# Mutating an antibody Fv against a ParB-like nuclease domain-containing protein

The target is a ParB-like nuclease domain-containing protein from Alphaproteobacteria: MKTIVDEAGEIIAKATDDHILIGGHHRLAVAASLGKRLFWRDTGEPVKLDLFFKHYGSSLRHTA

The starting Fv, numbered sequentially along each chain (H: heavy, L: light, no prefix for target residues), is: VH: QVQLVQSGAEVKKPGASVKVSCKASGYTFTDSSMHWVRQAPGQGLEWMGRIYIDSGVTKYAPRLQDRVTMTRDTSTSTVYMELSSLRSEDTAVYYCARGSLDDTYGIDVWGQGTTVTVSS VL: DVVMTQSPLSLPVTLGQPASISCKSSQSLLYSNGNNYLNWFQQRPGQSPRRLIYKVSNRDSGVPDRFSGSGSGTDFTLKISRVEAEDVGVYYCMQDLYLPHTFGQGTRLEIK

Here is the predicted structure of the unmutated complex.
Amino acid sequence: MKTIVDEAGEIIAKATDDHILIGGHHRLAVAASLGKRLFWRDTGEPVKLDLFFKHYGSSLRHTA
Amino acid sequence: QVQLVQSGAEVKKPGASVKVSCKASGYTFTDSSMHWVRQAPGQGLEWMGRIYIDSGVTKYAPRLQDRVTMTRDTSTSTVYMELSSLRSEDTAVYYCARGSLDDTYGIDVWGQGTTVTVSS
Amino acid sequence: DVVMTQSPLSLPVTLGQPASISCKSSQSLLYSNGNNYLNWFQQRPGQSPRRLIYKVSNRDSGVPDRFSGSGSGTDFTLKISRVEAEDVGVYYCMQDLYLPHTFGQGTRLEIK
Repeated sequence: MKTIVDEAGEIIAKATDDHILIGGHHRLAVAASLGKRLFWRDTGEPVKLDLFFKHYGSSLRHTA
Repeated sequence: QVQLVQSGAEVKKPGASVKVSCKASGYTFTDSSMHWVRQAPGQGLEWMGRIYIDSGVTKYAPRLQDRVTMTRDTSTSTVYMELSSLRSEDTAVYYCARGSLDDTYGIDVWGQGTTVTVSS
Repeated sequence: DVVMTQSPLSLPVTLGQPASISCKSSQSLLYSNGNNYLNWFQQRPGQSPRRLIYKVSNRDSGVPDRFSGSGSGTDFTLKISRVEAEDVGVYYCMQDLYLPHTFGQGTRLEIK
């Protein structure tokens, strides 16, 4: 289980390495719709949001 | 207007530590991050790490992670960078630089730099 | 670490002529939001660096419009349409998508 943070370091979501969300679905969707960058807290690597689309569809929108 | 004012030049011996301060003014300090970047004489720029001001959470460059510590004091709008176990190759100008967290994201304003000289 | 490679490293230019600086990254700087996280900085002699451009092509406040940036993915370019005396200095590209953030080696622009 890995923690996803935004650019300010705020916890947005928790997920598995294979992009299964455990929590924070709404916060992730809001952050994605605002075009925010999201990062894995432990590595600092950017989160590839399109890898979540298979599981969560339009709730993980691209930036406006 | 946004301003970052750093502490003065330091001369250190190998094995010592240095702590450089960076005082911010002219903006909401807690809505930002602070990066540290150094430049050895005649050389390019090396990113050392950043601190998110509101949370105090840090990320350091792996090459420096076991020797660098960044902290902040929100009551004085000041960030500190401490580098331990100094070596001659740590001789450089050390810059603090504001990290904007809005849509202009990234390093946007730099301090004047602090020269640290490590010599035996 | 993402390696940022600039060319040329030395760029002598006649006043009033164009200049072009290349920056190539070892990994794509394109993020899921459609932005490329590539920035350009100018360091005049004896001064701190100054941001010129963020996210490839956005000029920072107060940067003259003779500076422009372009590119995507791994290939990026900074152009100066007509070089002025005040443009003398070292230009750095920087990526801020991956940790550690990394800079190119710098391109020294000189008036010949």

All structures and effects on binding described here are computed estimates, and none has been measured.

1. H:Y52D + L:Y31R reduces predicted binding. In the starting design, H:Y52 lies against E7, A8 and G9 and hydrogen-bonds to the E7 backbone. L:Y31 rests on R37 and P46 and hydrogen-bonds to the backbones of L38 and V47. The mutant cannot be placed reliably, but it removes both rings and may bring like charges near E7 and R37. The starting design stays.

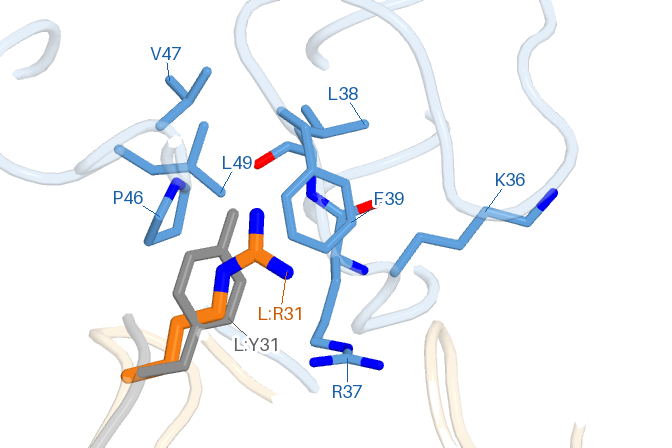
L:Y31R is overlaid on the earlier pose near R37, L38, P46 and V47, with the old side chain gray, the new one orange and target residues blue. In every panel, a dashed line is a polar contact in that particular model; the text counts only contacts that most of the models share.

2. H:Y52N + H:G106A is predicted to boost binding. The smaller asparagine trades the tyrosine's contacts for a hydrogen bond to the A8 backbone, a natural partner for an amide. H:A106 grazes R37, where glycine made no lasting contact. Either mutation could be responsible, and both are carried forward.

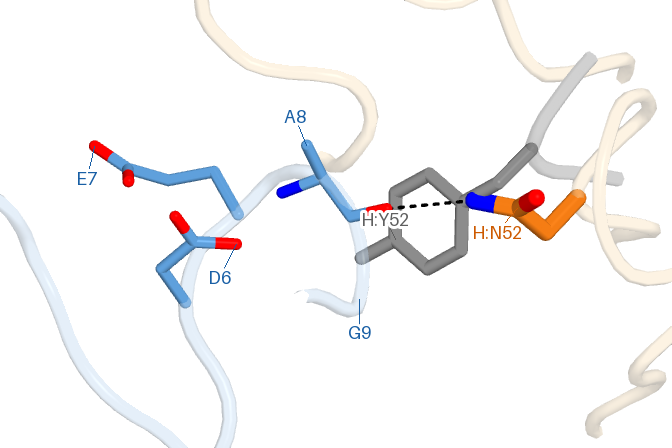
H:Y52N is shown beside D6, E7, A8 and G9.

3. For H:V57S + H:D103N + H:T104D, the predicted effect is positive. H:D103 formed a salt bridge with R37 but pressed against the similarly charged E7, whereas asparagine engages neither. H:104 exchanges a hydrogen bond to the E7 backbone for one from its own backbone to R37, although its new charge also lies near E7. H:57 has no stable contact before or after. Elsewhere, the hydrogen bonds from H:N52 to A8 and H:K59 to D42 disappear, as does the contact of H:Y105 with F39. These changes do not readily explain the gain, but all three mutations are kept.

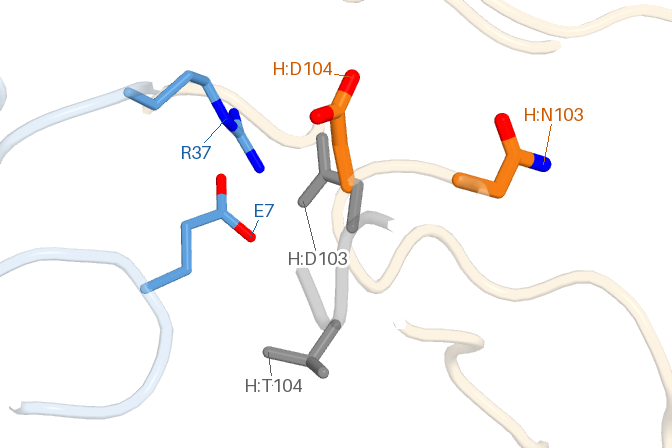
H:T104D and H:D103N appear with E7 and R37, with the old binder overlaid on the new pose.

4. H:S33D + L:H101N is computed to be strongly unfavorable. Neither original residue touches the target consistently, and the mutant has no dependable pose, so the cause is unclear. The pair is discarded.

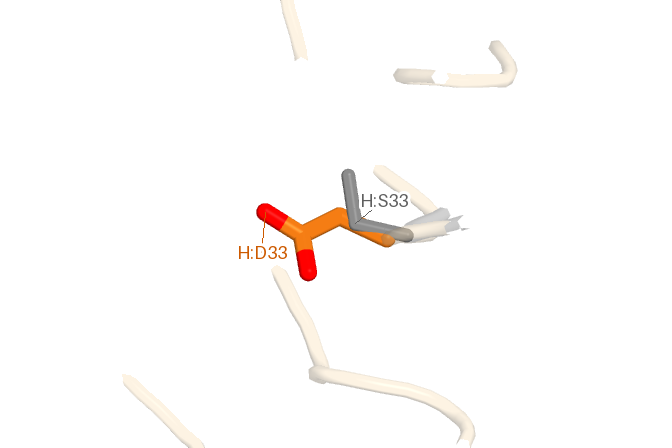
H:S33D is shown with no target residue close enough to draw.

5. With L:Y31R + L:S32I, predicted binding is greatly reduced. L:Y31 again gives up its packing and hydrogen bonds. L:S32 sat against L49 and hydrogen-bonded to its backbone, which an isoleucine side chain cannot do. The new arrangement is uncertain, but losing these backbone bonds is a plausible cause. Neither mutation is kept.

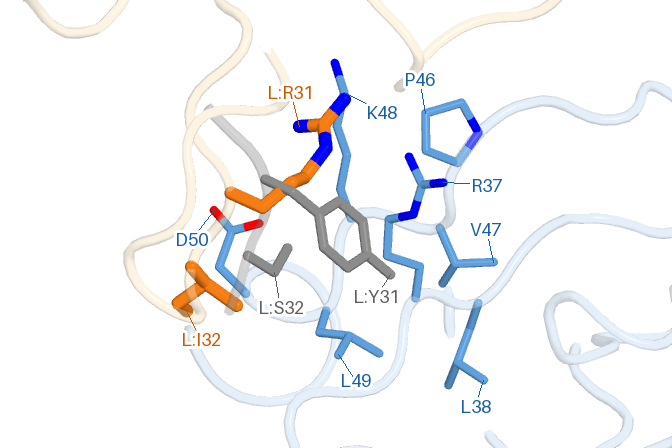
L:Y31R and L:S32I are overlaid on the earlier pose near R37, P46, V47 and L49.

6. H:I53L + H:G99A is expected to enhance affinity. Neither position holds a target contact before or after, yet H:D104 gains a salt bridge with R37. The mutations may act indirectly, adjusting the heavy-chain loops so that these opposite charges meet. This mutant becomes the best design so far.

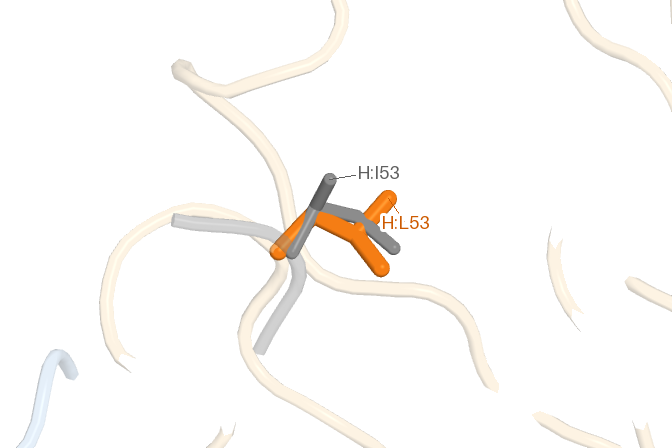
H:I53L is shown with no target residue in drawing range.

7. H:N52L + H:S57Y + L:Y37E is predicted to diminish binding sharply. In the best design so far, H:N52 rests on A8, H:S57 brushes it, and L:Y37 lies against R37. No trustworthy pose emerges for the mutant, which is rejected. Extra bulk may crowd A8, and glutamate may replace the ring beside R37 poorly despite its complementary charge.

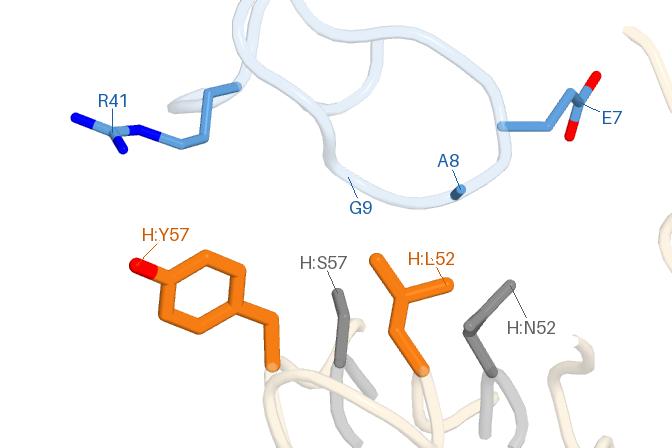
H:N52L and H:S57Y appear with E7, A8, G9 and R41.

8. H:F29S + H:S55G leaves predicted binding essentially unchanged. H:29 stays out of contact, while glycine removes the hydrogen bond from H:S55 to the A8 backbone. H:N52 stops resting on A8 and bonds to the E7 backbone, which may compensate. The mutations are not adopted.

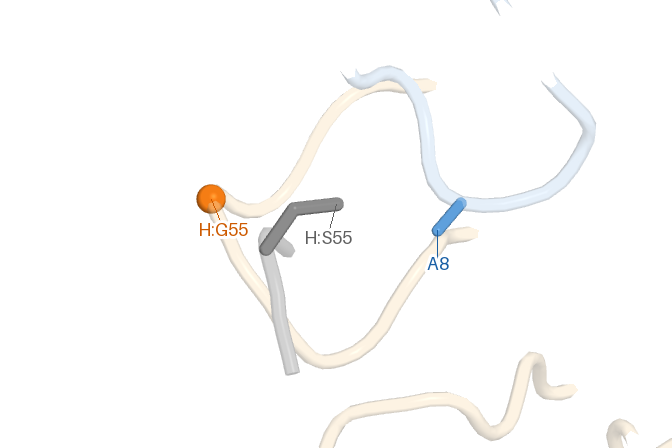
H:S55G is shown next to A8.

9. The predicted effect of H:N52Y + H:Y105D + L:Y98Q is strongly negative. The replaced residues lay against A8, E7 and P46, respectively, and their successors cannot be located with confidence. Two aromatic contacts are removed, and H:D105 might repel E7, so the restored H:Y52 cannot be singled out for blame. The best design so far stands.

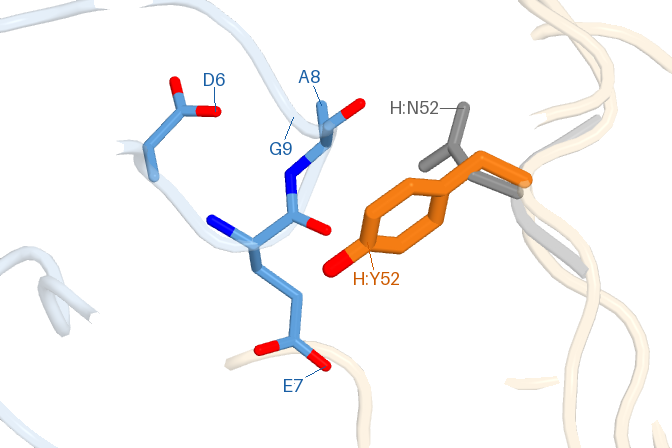
H:N52Y is overlaid on the earlier pose beside D6, E7, A8 and G9.

10. H:N52M + H:Y105H + L:Y31Q is expected to reduce affinity substantially. It alters contacts with A8 and E7 on the heavy-chain side and with R37, L38, P46 and V47 on the light-chain side. Glutamine can form hydrogen bonds but lacks tyrosine's broad face, which may matter at L:31. Without a reliable pose this remains an inference, and the mutant is dropped.

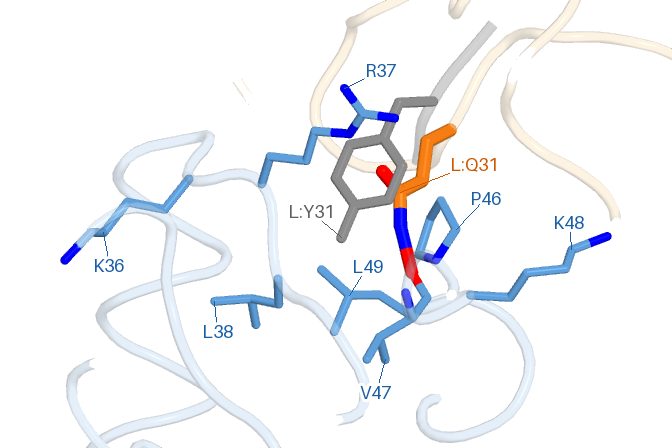
L:Y31Q appears among R37, L38, P46 and V47.

11. Predicted binding falls steeply with H:Y105E + L:N33V + L:G34A. H:Y105 leaned on E7, L:N33 touched G35 and hydrogen-bonded to its backbone, and L:G34 had no lasting contact. The mutant's placement is unresolved, but glutamate could repel E7, and valine has no polar group to offer G35. None of the three is retained.

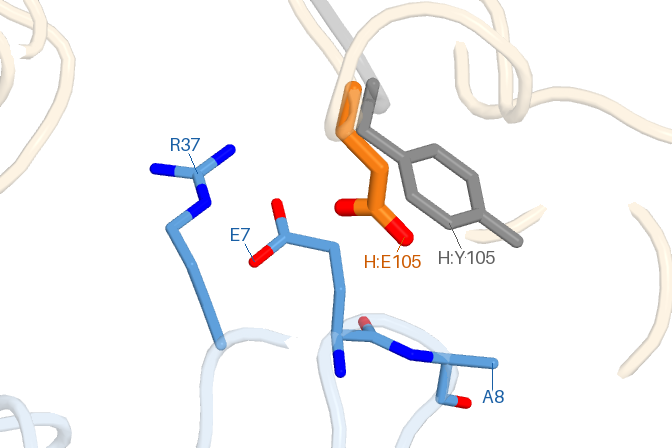
H:Y105E is overlaid on the earlier pose near E7, A8 and R37.

12. H:F29S + H:S33D is computed to be roughly neutral. H:29 again makes no contact. Unlike the serine, H:D33 reaches E7, bringing like charges together, while H:R50 gains a possibly offsetting hydrogen bond to the E7 backbone. H:S33D thus seems tolerable here, in contrast to its setting in mutant 4, but the pair is not carried forward.

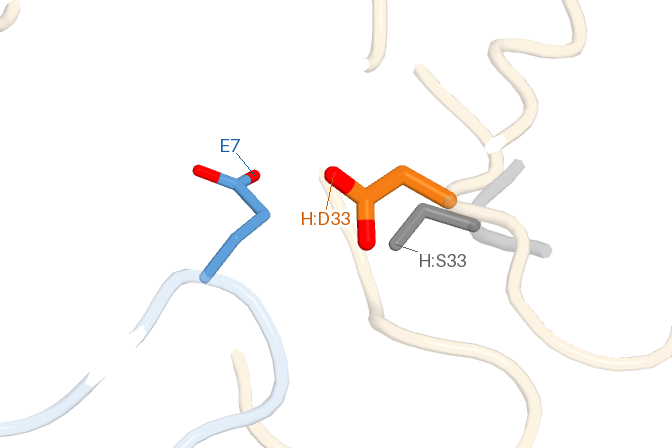
H:S33D is shown beside E7.

13. H:D108G + L:H101N improves predicted binding. Neither site steadily contacts the target in either form. Elsewhere, H:R50 gains a hydrogen bond to the E7 backbone, H:K59 swaps its bond to the R41 backbone for a salt bridge with E7, and L:Y31 adds packing against V47. The effect is presumably indirect, and both mutations are kept. L:H101N was also in mutant 4, so one combination is a poor basis for judging a mutation.

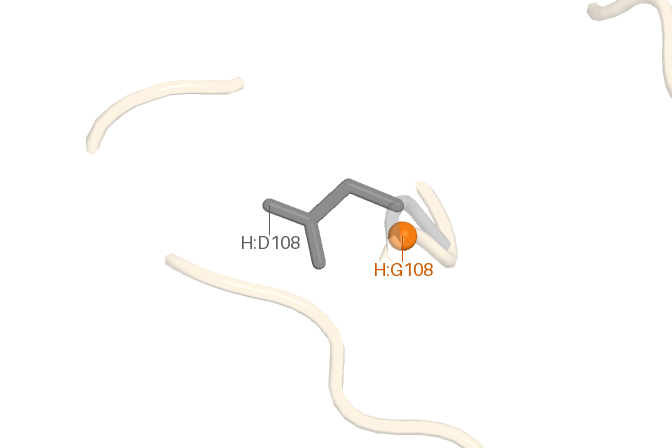
H:D108G is shown with no target residue near enough to include.

14. H:S55V + L:L97T is computed to be highly unfavorable. Valine loses the serine's hydrogen bond to A8 and only skims A8, G9 and E10. The shorter threonine scarcely reaches P46, where leucine packed. L:D96 gains a salt bridge with R37, but H:R50 and H:K59 lose theirs with E7, and the H:R50 hydrogen bond goes too. The losses apparently dominate, and the mutant is set aside.

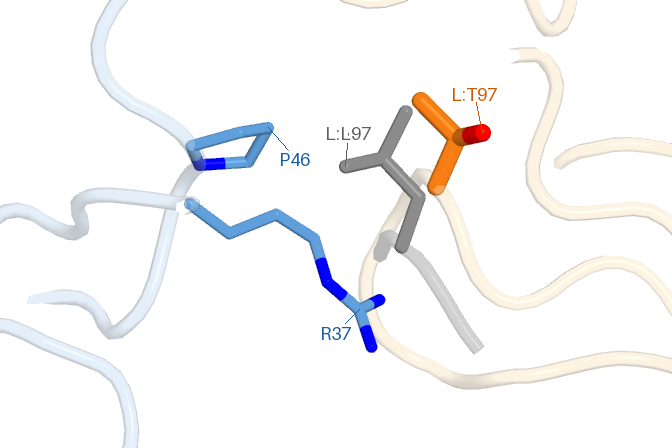
L:L97T appears with R37 and P46.

15. H:D104I + L:N33D is predicted to diminish binding greatly. Isoleucine cannot maintain the salt bridge from H:D104 to R37. Aspartate lacks the amide donor with which L:N33 may bond to the G35 backbone. Either loss could matter, though no convincing pose is available to check, and neither mutation is kept.

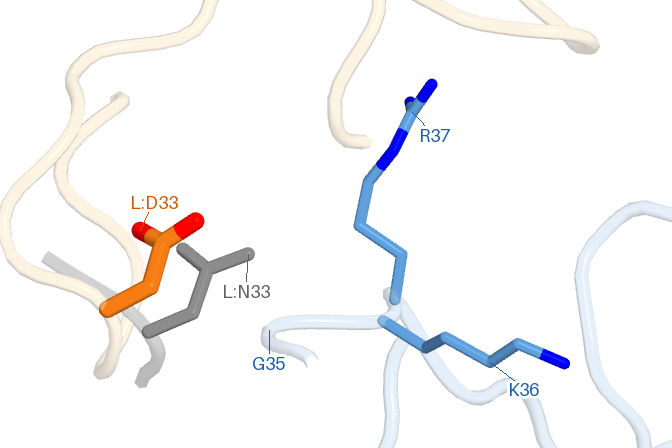
L:N33D is overlaid on the earlier pose near G35, K36 and R37.

The best design overall is mutant 13, which carries H:Y52N + H:I53L + H:V57S + H:G99A + H:D103N + H:T104D + H:G106A + H:D108G + L:H101N. Its predicted binding is greatly improved over the start, and its interface is modelled with moderate confidence.

Its sequence is: VH: QVQLVQSGAEVKKPGASVKVSCKASGYTFTDSSMHWVRQAPGQGLEWMGRINLDSGSTKYAPRLQDRVTMTRDTSTSTVYMELSSLRSEDTAVYYCARASLDNDYAIGVWGQGTTVTVSS VL: DVVMTQSPLSLPVTLGQPASISCKSSQSLLYSNGNNYLNWFQQRPGQSPRRLIYKVSNRDSGVPDRFSGSGSGTDFTLKISRVEAEDVGVYYCMQDLYLPNTFGQGTRLEIK

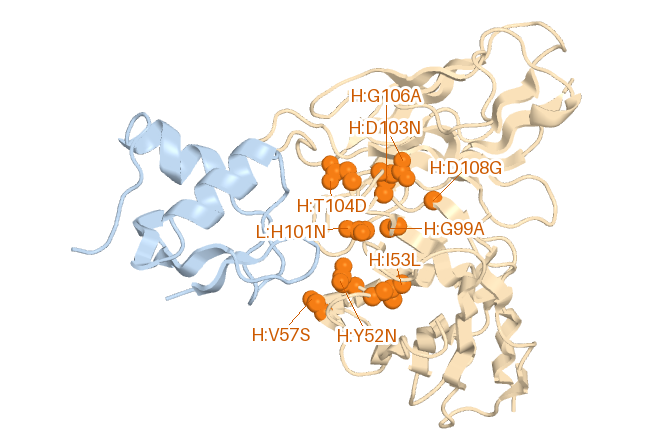
The final complex shows the target in pale blue and the binder in pale orange, with side chains that differ from the start as orange spheres.

Against this target, the predictions favor a binder that pairs with the charges of E7 and R37 and hydrogen-bonds to exposed loop backbone. Around E7 and A8, that means positive H:R50 and H:K59, small polar H:N52 and H:S55, and aromatic H:Y105. R37 is met by acidic H:D104, the backbone of L:D96 and the rings of L:Y31 and L:Y37. P46 suits the large hydrophobic surfaces of L:Y31, L:L97 and L:Y98, while the polar groups of L:Y31, L:S32 and L:N33 bond to nearby target backbone.

The predictions disfavor combinations that strip these tyrosines, put an acid at H:105, or replace the polar contact residues with hydrophobic ones. Modest changes outside the contact surface are worth exploring, since some accompany new salt bridges elsewhere. Every mutant changes several residues, so the preference at any single position remains an inference.